# Nanobody edits against Prophage Lp2 protein 24

The target is Prophage Lp2 protein 24 from Lactobacillaceae.

Target sequence, possibly a single domain: MEKVTLGLTVLKPLTLNKYIEAERKNKFIAAKLKKQGTLYARSIFLQAMVDGVAFNWPCKLKFDWYLPDKRIDPDNWAFTQKFIFDGMQKAITHRRPFLDNDNFKNINGFDHDFYIDKAEPRVEIYEIEART

Starting nanobody, numbered sequentially like the target: QWQLVESGGGLVQAGGSLRLSCTASGFTFRISAMGWYRQTAGNEREWVAFILSDGSTIYADSVKGRFTISRDNAKNTVYLQMNSLKPEDTAVYYCAAPVRVYRGGYSSYKDYWGQGTPVTVSS

Predicted starting complex, target first:
């Protein structure tokens, strides 16, 4: 099973409540944060493609979150999947993206689990089979 | 096992240049993506540039055309050439090996950060 792992440093300002606060304060600040997160995710999925990683679309996706602490709620972290999907779509080699489109045709579901790992904060993403 | 050491920071006049270095030790560098980030006081770390294991590069818009990231796999070193420096580039610069992808059930991951090297651009 192949996993793609992202660090949480660039994603933390994009957690739901922080992102909403940034938009309310200054829409240009929020746009910059979104661009930073999307470009980070893009670079990770480009590296994954260089390493020969691909998901078999359509599929369900599993997100295993290893959080540094409990201060930001799980649903706020999970919101950042929006920017992760944007990154997947922008990760293009030889005119082929990692993810063609983040729609129902390609993505059949999401499962999220949350753990604490102060030493190595990260999210691990991989495909899983649909429940029957 | 991984250790990242940044160097090359300092004080420079606006319009000047600096070359940052980041040397990795302990593990095979050539298979890792490497990146540079920067942080000003009271702000989140900002991504600056990324270099993939195949040598492909990606830059933040704020530095594109002025900064160049490169790698020397024989020396386990990533570089950031910073030209046409502006006071806005003043920050602590961090080298990172943010993510590796593993096959099968094996998933050893560590987001390695160096200690940072301060850069001050005076006007």

All structures and all gains, losses and neutral effects described here are computed estimates, not measurements.

## Trial 1: V99D and V101T

The starting nanobody is the initial working design. In its CDR3, V99 rests against target T5 and V101 against target V53. Introducing V99D and V101T lowers predicted affinity. The variant has no reliable pose and is dropped. Both edits put polar groups where valine makes nonpolar contact, a possible cost.

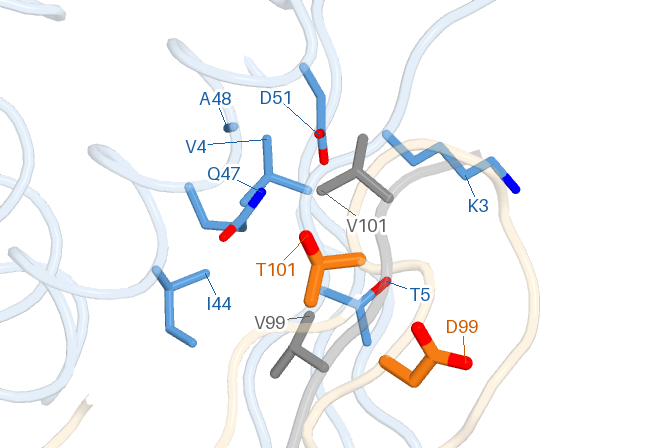
V99D and V101T on the earlier pose, with old side chains gray, new ones orange, and target residues including T5, I44 and D51 blue. Dashes in these pictures mark polar contacts in a single prediction; the description keeps to bonds found in a majority of the models.

## Trial 2: G104M and Y109H

In CDR3, G104 has no steady target contact, and Y109 only grazes target T5. The pair is flagged for a predicted loss of affinity and is not kept. No dependable pose shows why, although losing either glycine's flexibility or tyrosine's larger ring could unsettle the loop.

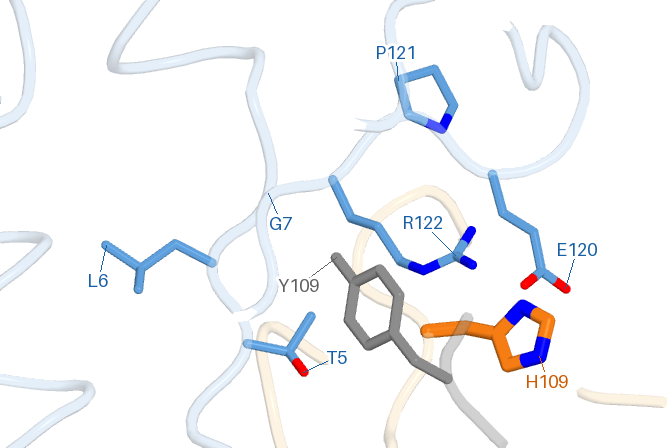
Y109H laid onto the earlier pose, with target T5, G7 and R122.

## Trial 3: L52N and R103M

L52 in CDR2 lies against target helix residues L46 and Q47, while R103 in CDR3 brushes target E2 and D51. Scoring L52N with R103M suggests much poorer predicted binding. The variant cannot be placed with confidence and is discarded. A polar amide probably suits the target's leucine poorly, but R103M may contribute.

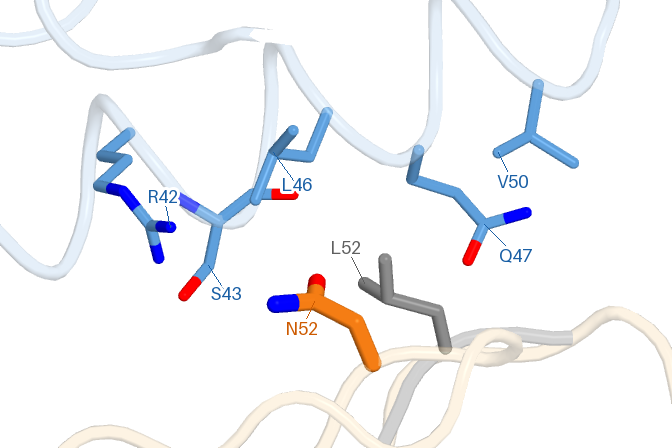
L52N beside target L46, Q47 and V50.

## Trial 4: V99I and R100S

V99 touches target T5, and its CDR3 neighbor R100 has no stable contact. In the variant, the modelled bond with the target is weaker than in the working design, which stays. The pose is uncertain, so crowding by isoleucine and loss of arginine's charge are only candidate explanations.

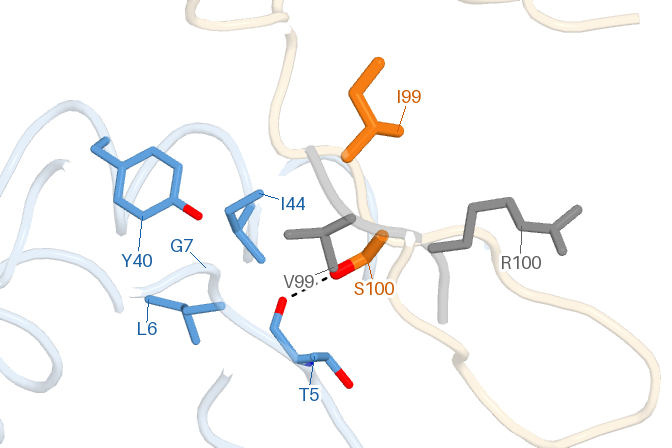
V99I and R100S with target T5, Y40 and I44.

## Trial 5: V101I and D111E

In CDR3, V101 contacts target V53, and D111 skims target G7 and T9. Introducing V101I and D111E raises predicted affinity, and both enter the working design.

I101 has no steady target contact, while E111 lightly touches target G7 and Y40. Glutamate carries the same charge farther from the backbone, which may help it reach the tyrosine, but these faint contacts do not explain the gain.

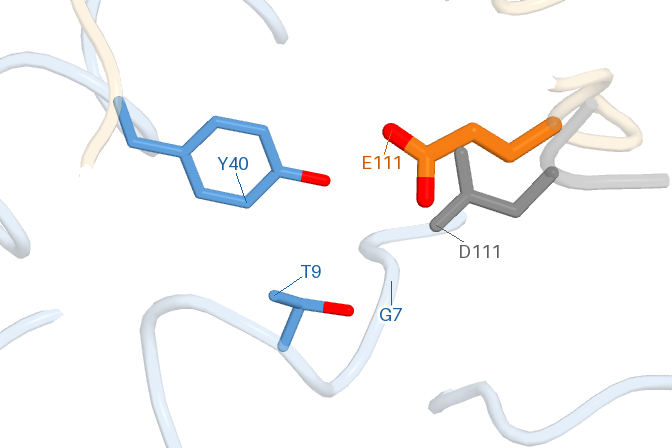
D111E with target G7, T9 and Y40.

## Trial 6: L52Y and R100E

Binder L52 sits against target L46 and Q47, and binder R100 now grazes target D51 and V53. These edits draw a flag for a large predicted affinity loss and are dropped. No trustworthy pose emerges. Tyrosine may be too bulky against the helix, and glutamate may be repelled by target D51.

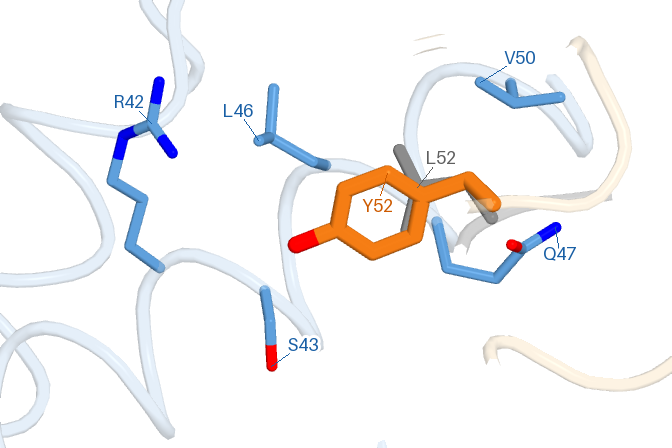
L52Y beside target S43, L46 and Q47.

## Trial 7: R103Y and S108D

Neither R103 nor S108, both in CDR3, holds a steady target contact in the working design. Scoring R103Y with S108D suggests essentially unchanged predicted binding, so neither is adopted.

Y103 also lacks a steady partner, and D108 lies near the like charge of target E120. The pose shifts, bringing binder V99 against target T5. Small gains and costs may cancel.

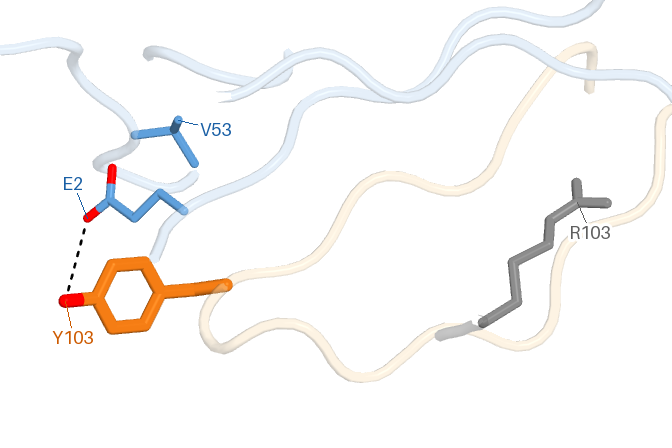
R103Y with target E2 and V53, the old binder laid onto the new pose.

## Trial 8: S53A

S53 in CDR2 hydrogen-bonds to target Q47 through its backbone and its side chain. In the S53A variant, computed binding is far weaker than in the working design. The variant has no reliable pose and is set aside. Since the edit removes only a hydroxyl, that group's bond to target Q47 is probably important.

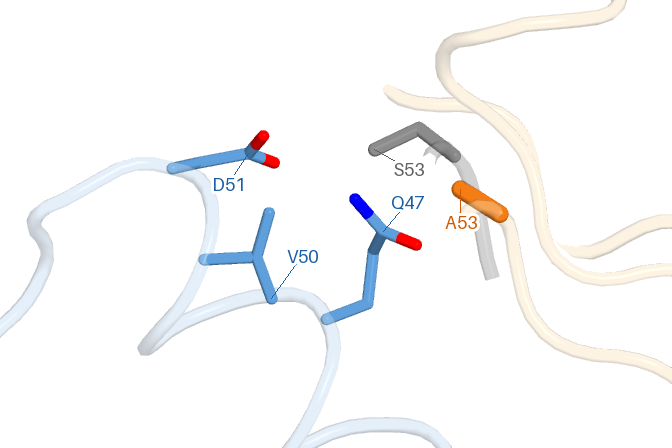
S53A with target Q47, V50 and D51.

## Trial 9: S53D and Y109F

Binder S53 bonds to target Q47, and Y109 in CDR3 rests on target T5. Introducing S53D and Y109F lowers predicted affinity, leaving the working design unchanged.

In a shifted pose, D53 forms a salt bridge with target R42. F109 makes backbone-to-backbone hydrogen bonds with target K3 and T5 and lies against target Q47, A48, D51 and V53. Binder S32 gains a backbone bond to target Q47, binder A33 moves from Q47 to target S43, and binder W47 meets target V10.

However, the serine's bonds are gone, as are binder E44's contact with target P13 and binder E46's salt bridge to target K32. The new contacts apparently do not repay these losses.

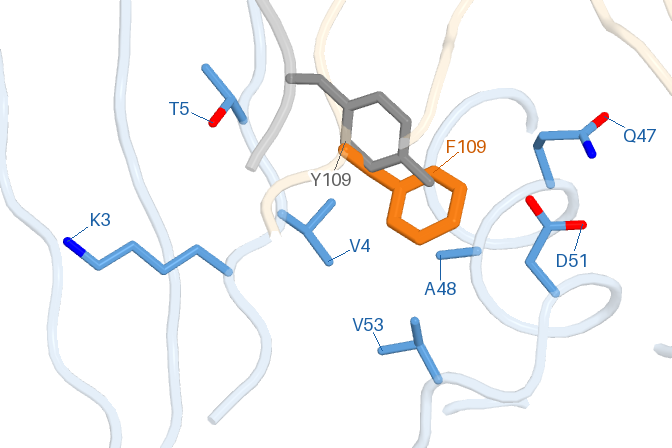
Y109F among target K3, T5, Q47, A48, D51 and V53.

## Trial 10: L52Y and Y109E

Binder L52 contacts target L46 and Q47, and binder Y109 contacts target T5. The pair is flagged for a steep fall in predicted affinity and is rejected. Its pose is unresolved. L52Y has now fared badly with different partners, which implicates its bulk, though exchanging an aromatic ring for a charge at 109 could also hurt.

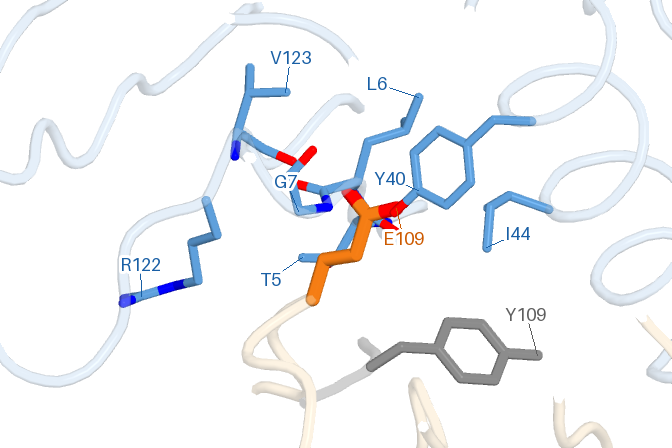
Y109E laid onto the earlier pose, with target T5, Y40 and R122.

## Trial 11: S53F

This edit replaces the CDR2 serine that hydrogen-bonds to target Q47. Scoring S53F points to much poorer predicted binding, and serine stays. No credible pose is found. Phenylalanine may crowd the site, but the alanine result suggests that losing the hydroxyl is damaging enough.

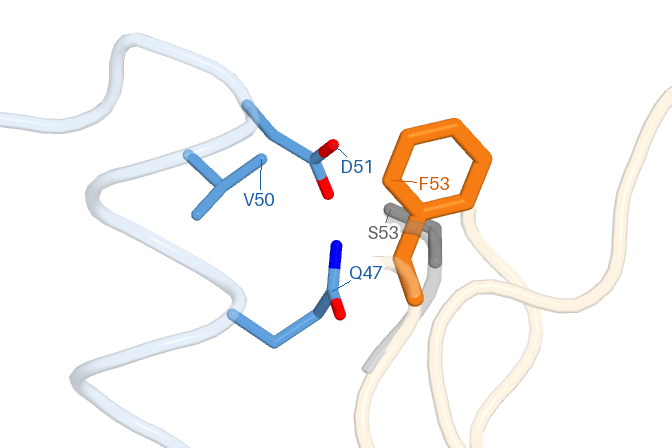
S53F with target Q47, V50 and D51.

## Trial 12: R103W and K110D

In CDR3, R103 has no steady partner, while K110 lies against target E120. In the variant, the modelled bond is far weaker than in the working design, and both edits are dropped. The placement is uncertain. Aspartate beside target E120 plausibly causes repulsion, although its effect cannot be separated from that of R103W.

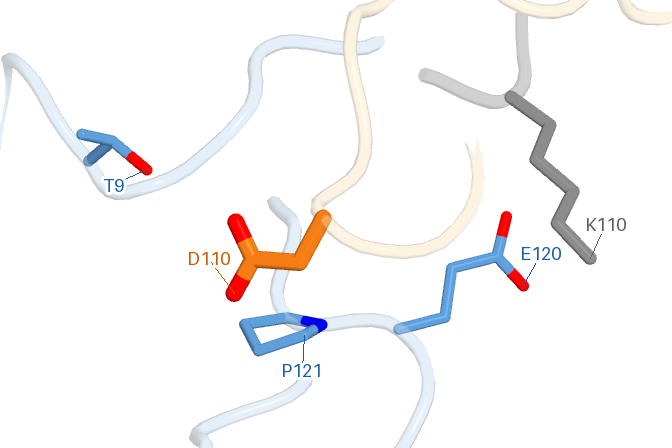
K110D laid onto the earlier pose, with target T9, E120 and P121.

## Trial 13: F50W and Y106Q

F50 in CDR2 presses on target S43, and Y106 in CDR3 makes no stable contact. Introducing F50W and Y106Q sharply lowers predicted affinity, so neither is kept. There is no dependable pose. Tryptophan may not fit against the helix, or the loop may need its tyrosine.

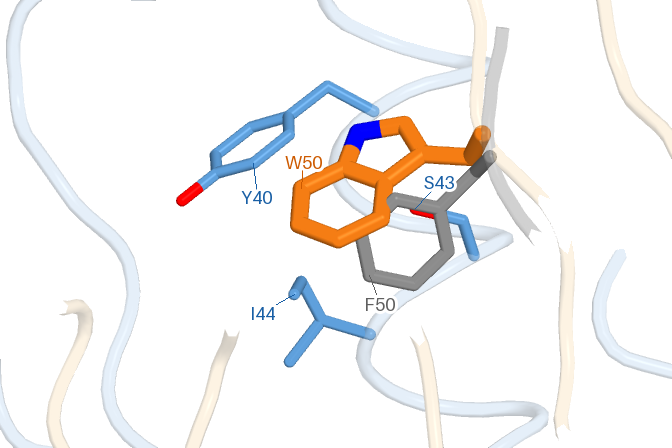
F50W beside target Y40, S43 and I44.

## Trial 14: I58L and S108D

I58 in CDR2 touches target S43 and L46, while S108 in CDR3 has no steady contact. The pair is flagged for a predicted affinity gain and joins the working design.

L58 keeps the same partners, and D108 again sits near the like charge of target E120. The pose shifts, and binder V99 meets target T5. Those features also accompany the neutral result of trial 7, so leucine's different branching may fit the helix better. Neither trial isolates an edit, however.

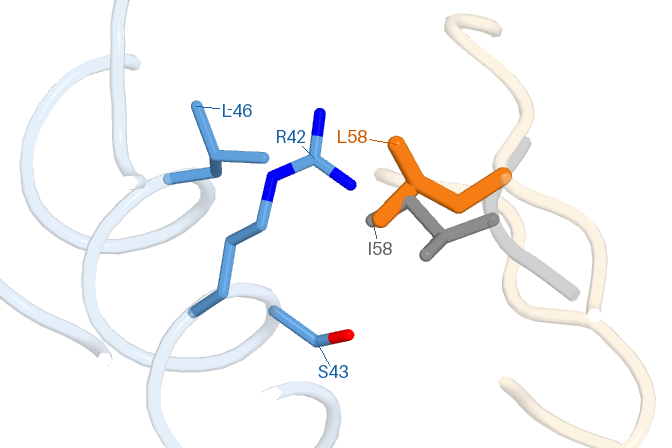
I58L with target R42, S43 and L46.

## Trial 15: S53A

In the updated working design, binder S53 still hydrogen-bonds to target Q47. Scoring S53A again suggests far poorer predicted binding, and the edit is discarded. The pose is again unreliable, so the edits at 58 and 108 do not seem to relieve the need for the hydroxyl.

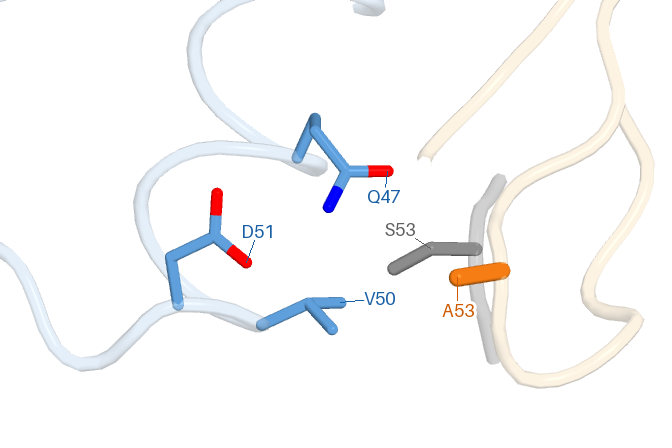
S53A laid onto the earlier pose, with target Q47, V50 and D51.

## Trial 16: D54N

D54 in CDR2 rests against target V50. In the D54N variant, the computed bond is far stronger than in the working design, and the edit is carried forward.

N54 keeps that contact. As the pose shifts, framework E44 leaves target L33 for a salt bridge with target K12, and framework R45 meets target T9. Binder W47 loses its backbone bond to target Q36, and binder V99 leaves target T5.

This edit alone accounts for the gain. Asparagine has nearly the shape of aspartate without the charge, so it probably costs less to shield from water beside a nonpolar valine. The framework's new contacts may also help.

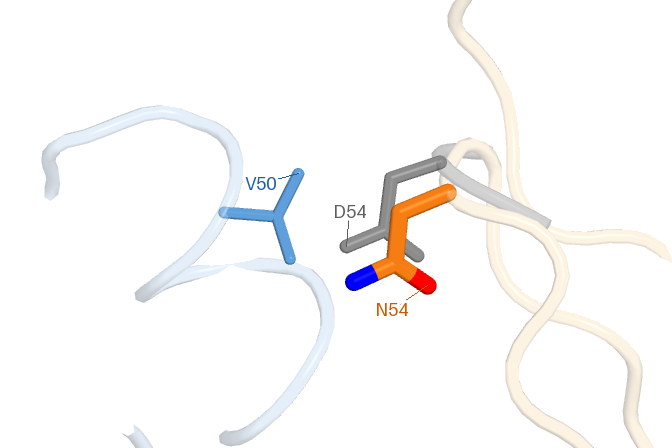
D54N beside target V50.

## Trial 17: S53E and R103Y

Binder S53 bonds to target Q47. Binder R103 now forms salt bridges with target E120 and E124 while lying against the like-charged target R122. Introducing S53E and R103Y greatly lowers predicted affinity, and both are dropped.

No reliable pose results. Glutamate is probably too long to reproduce serine's bonding, and tyrosine cannot form salt bridges. R103Y is part of a neutral pair in trial 7, but there the arginine has no steady contacts to lose.

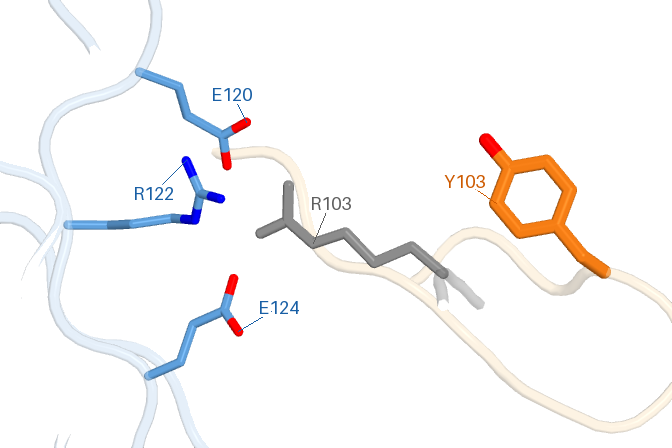
R103Y laid onto the earlier pose, with target E120, R122 and E124.

## Trial 18: R100H and E111V

In CDR3, R100 forms a salt bridge with target E2 and lies against target D51, hydrogen-bonding to its backbone. Binder E111 hydrogen-bonds to target Y40. The pair is flagged for a large predicted affinity loss and is not adopted.

H100 only brushes target K3 and D51, and V111 makes a backbone bond to target E120. Binder Y109 gains contact with target T5, but framework E44 and R45 lose target K12 and T9. Shorter, mostly neutral histidine and nonpolar valine likely cannot replace the polar links, and either may drive the loss.

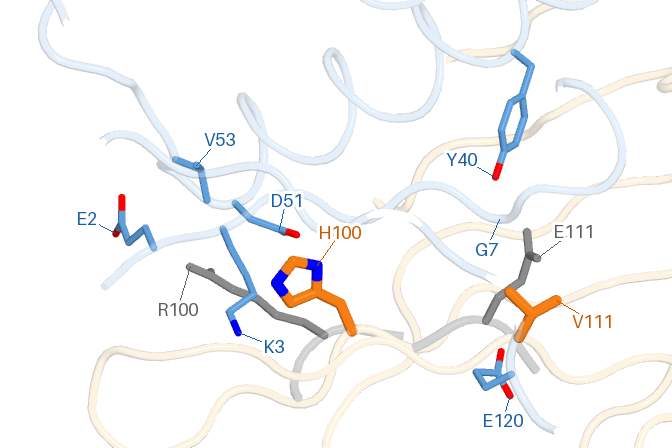
R100H and E111V with target E2, K3, Y40, D51 and E120.

## The design with D54N, I58L, V101I, S108D and D111E

The best design overall comes from trial 16 and is predicted to bind far better than the start, with a confidently modelled interface.

Final sequence: QWQLVESGGGLVQAGGSLRLSCTASGFTFRISAMGWYRQTAGNEREWVAFILSNGSTLYADSVKGRFTISRDNAKNTVYLQMNSLKPEDTAVYYCAAPVRIYRGGYSDYKEYWGQGTPVTVSS

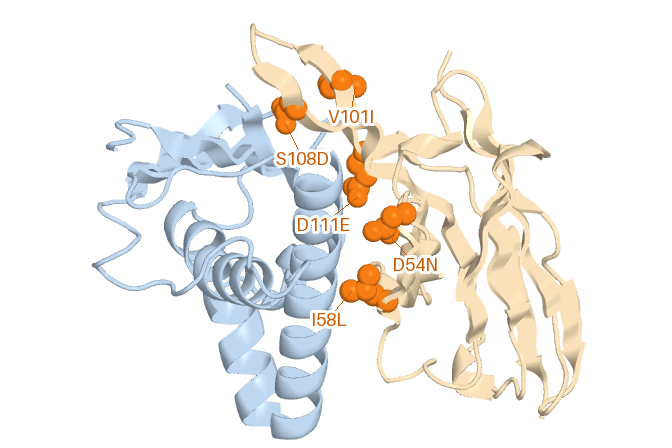
The final complex, with the target pale blue, the binder pale orange and side chains that differ from the start as orange spheres.

## What the predictions favor

The predictions favor a CDR2 fitted closely to the target helix from R42 to V50. Binder F50, L52 and L58 supply nonpolar contact, S53 offers a small hydroxyl to target Q47, and neutral N54 suits target V50 better than aspartate. The evidence is clearest at 53 and 54, where edits are tested alone.

Around this patch, the favored design pairs charges. Framework E44, E46 and D61 meet target K12, K32 and K35, while framework Y37 and W47 add aromatic contact. In CDR3, R100 pairs with target E2, R103 pairs with target E120 and E124, K110 lies against target E120, and E111 bonds to target Y40. Binder residues 106 to 109 run along target M1 to T5. Many of these loop contacts are absent at the start, so an apparently idle position is not necessarily free to change.

The predictions argue against replacing binder S53 or restoring the negative charge at 54. With less certainty, because the edits come in pairs, they also disfavor a larger ring at 50, a polar or aromatic residue at 52, and removing or reversing the charges at 100, 110 and 111, or at 103 once it forms salt bridges.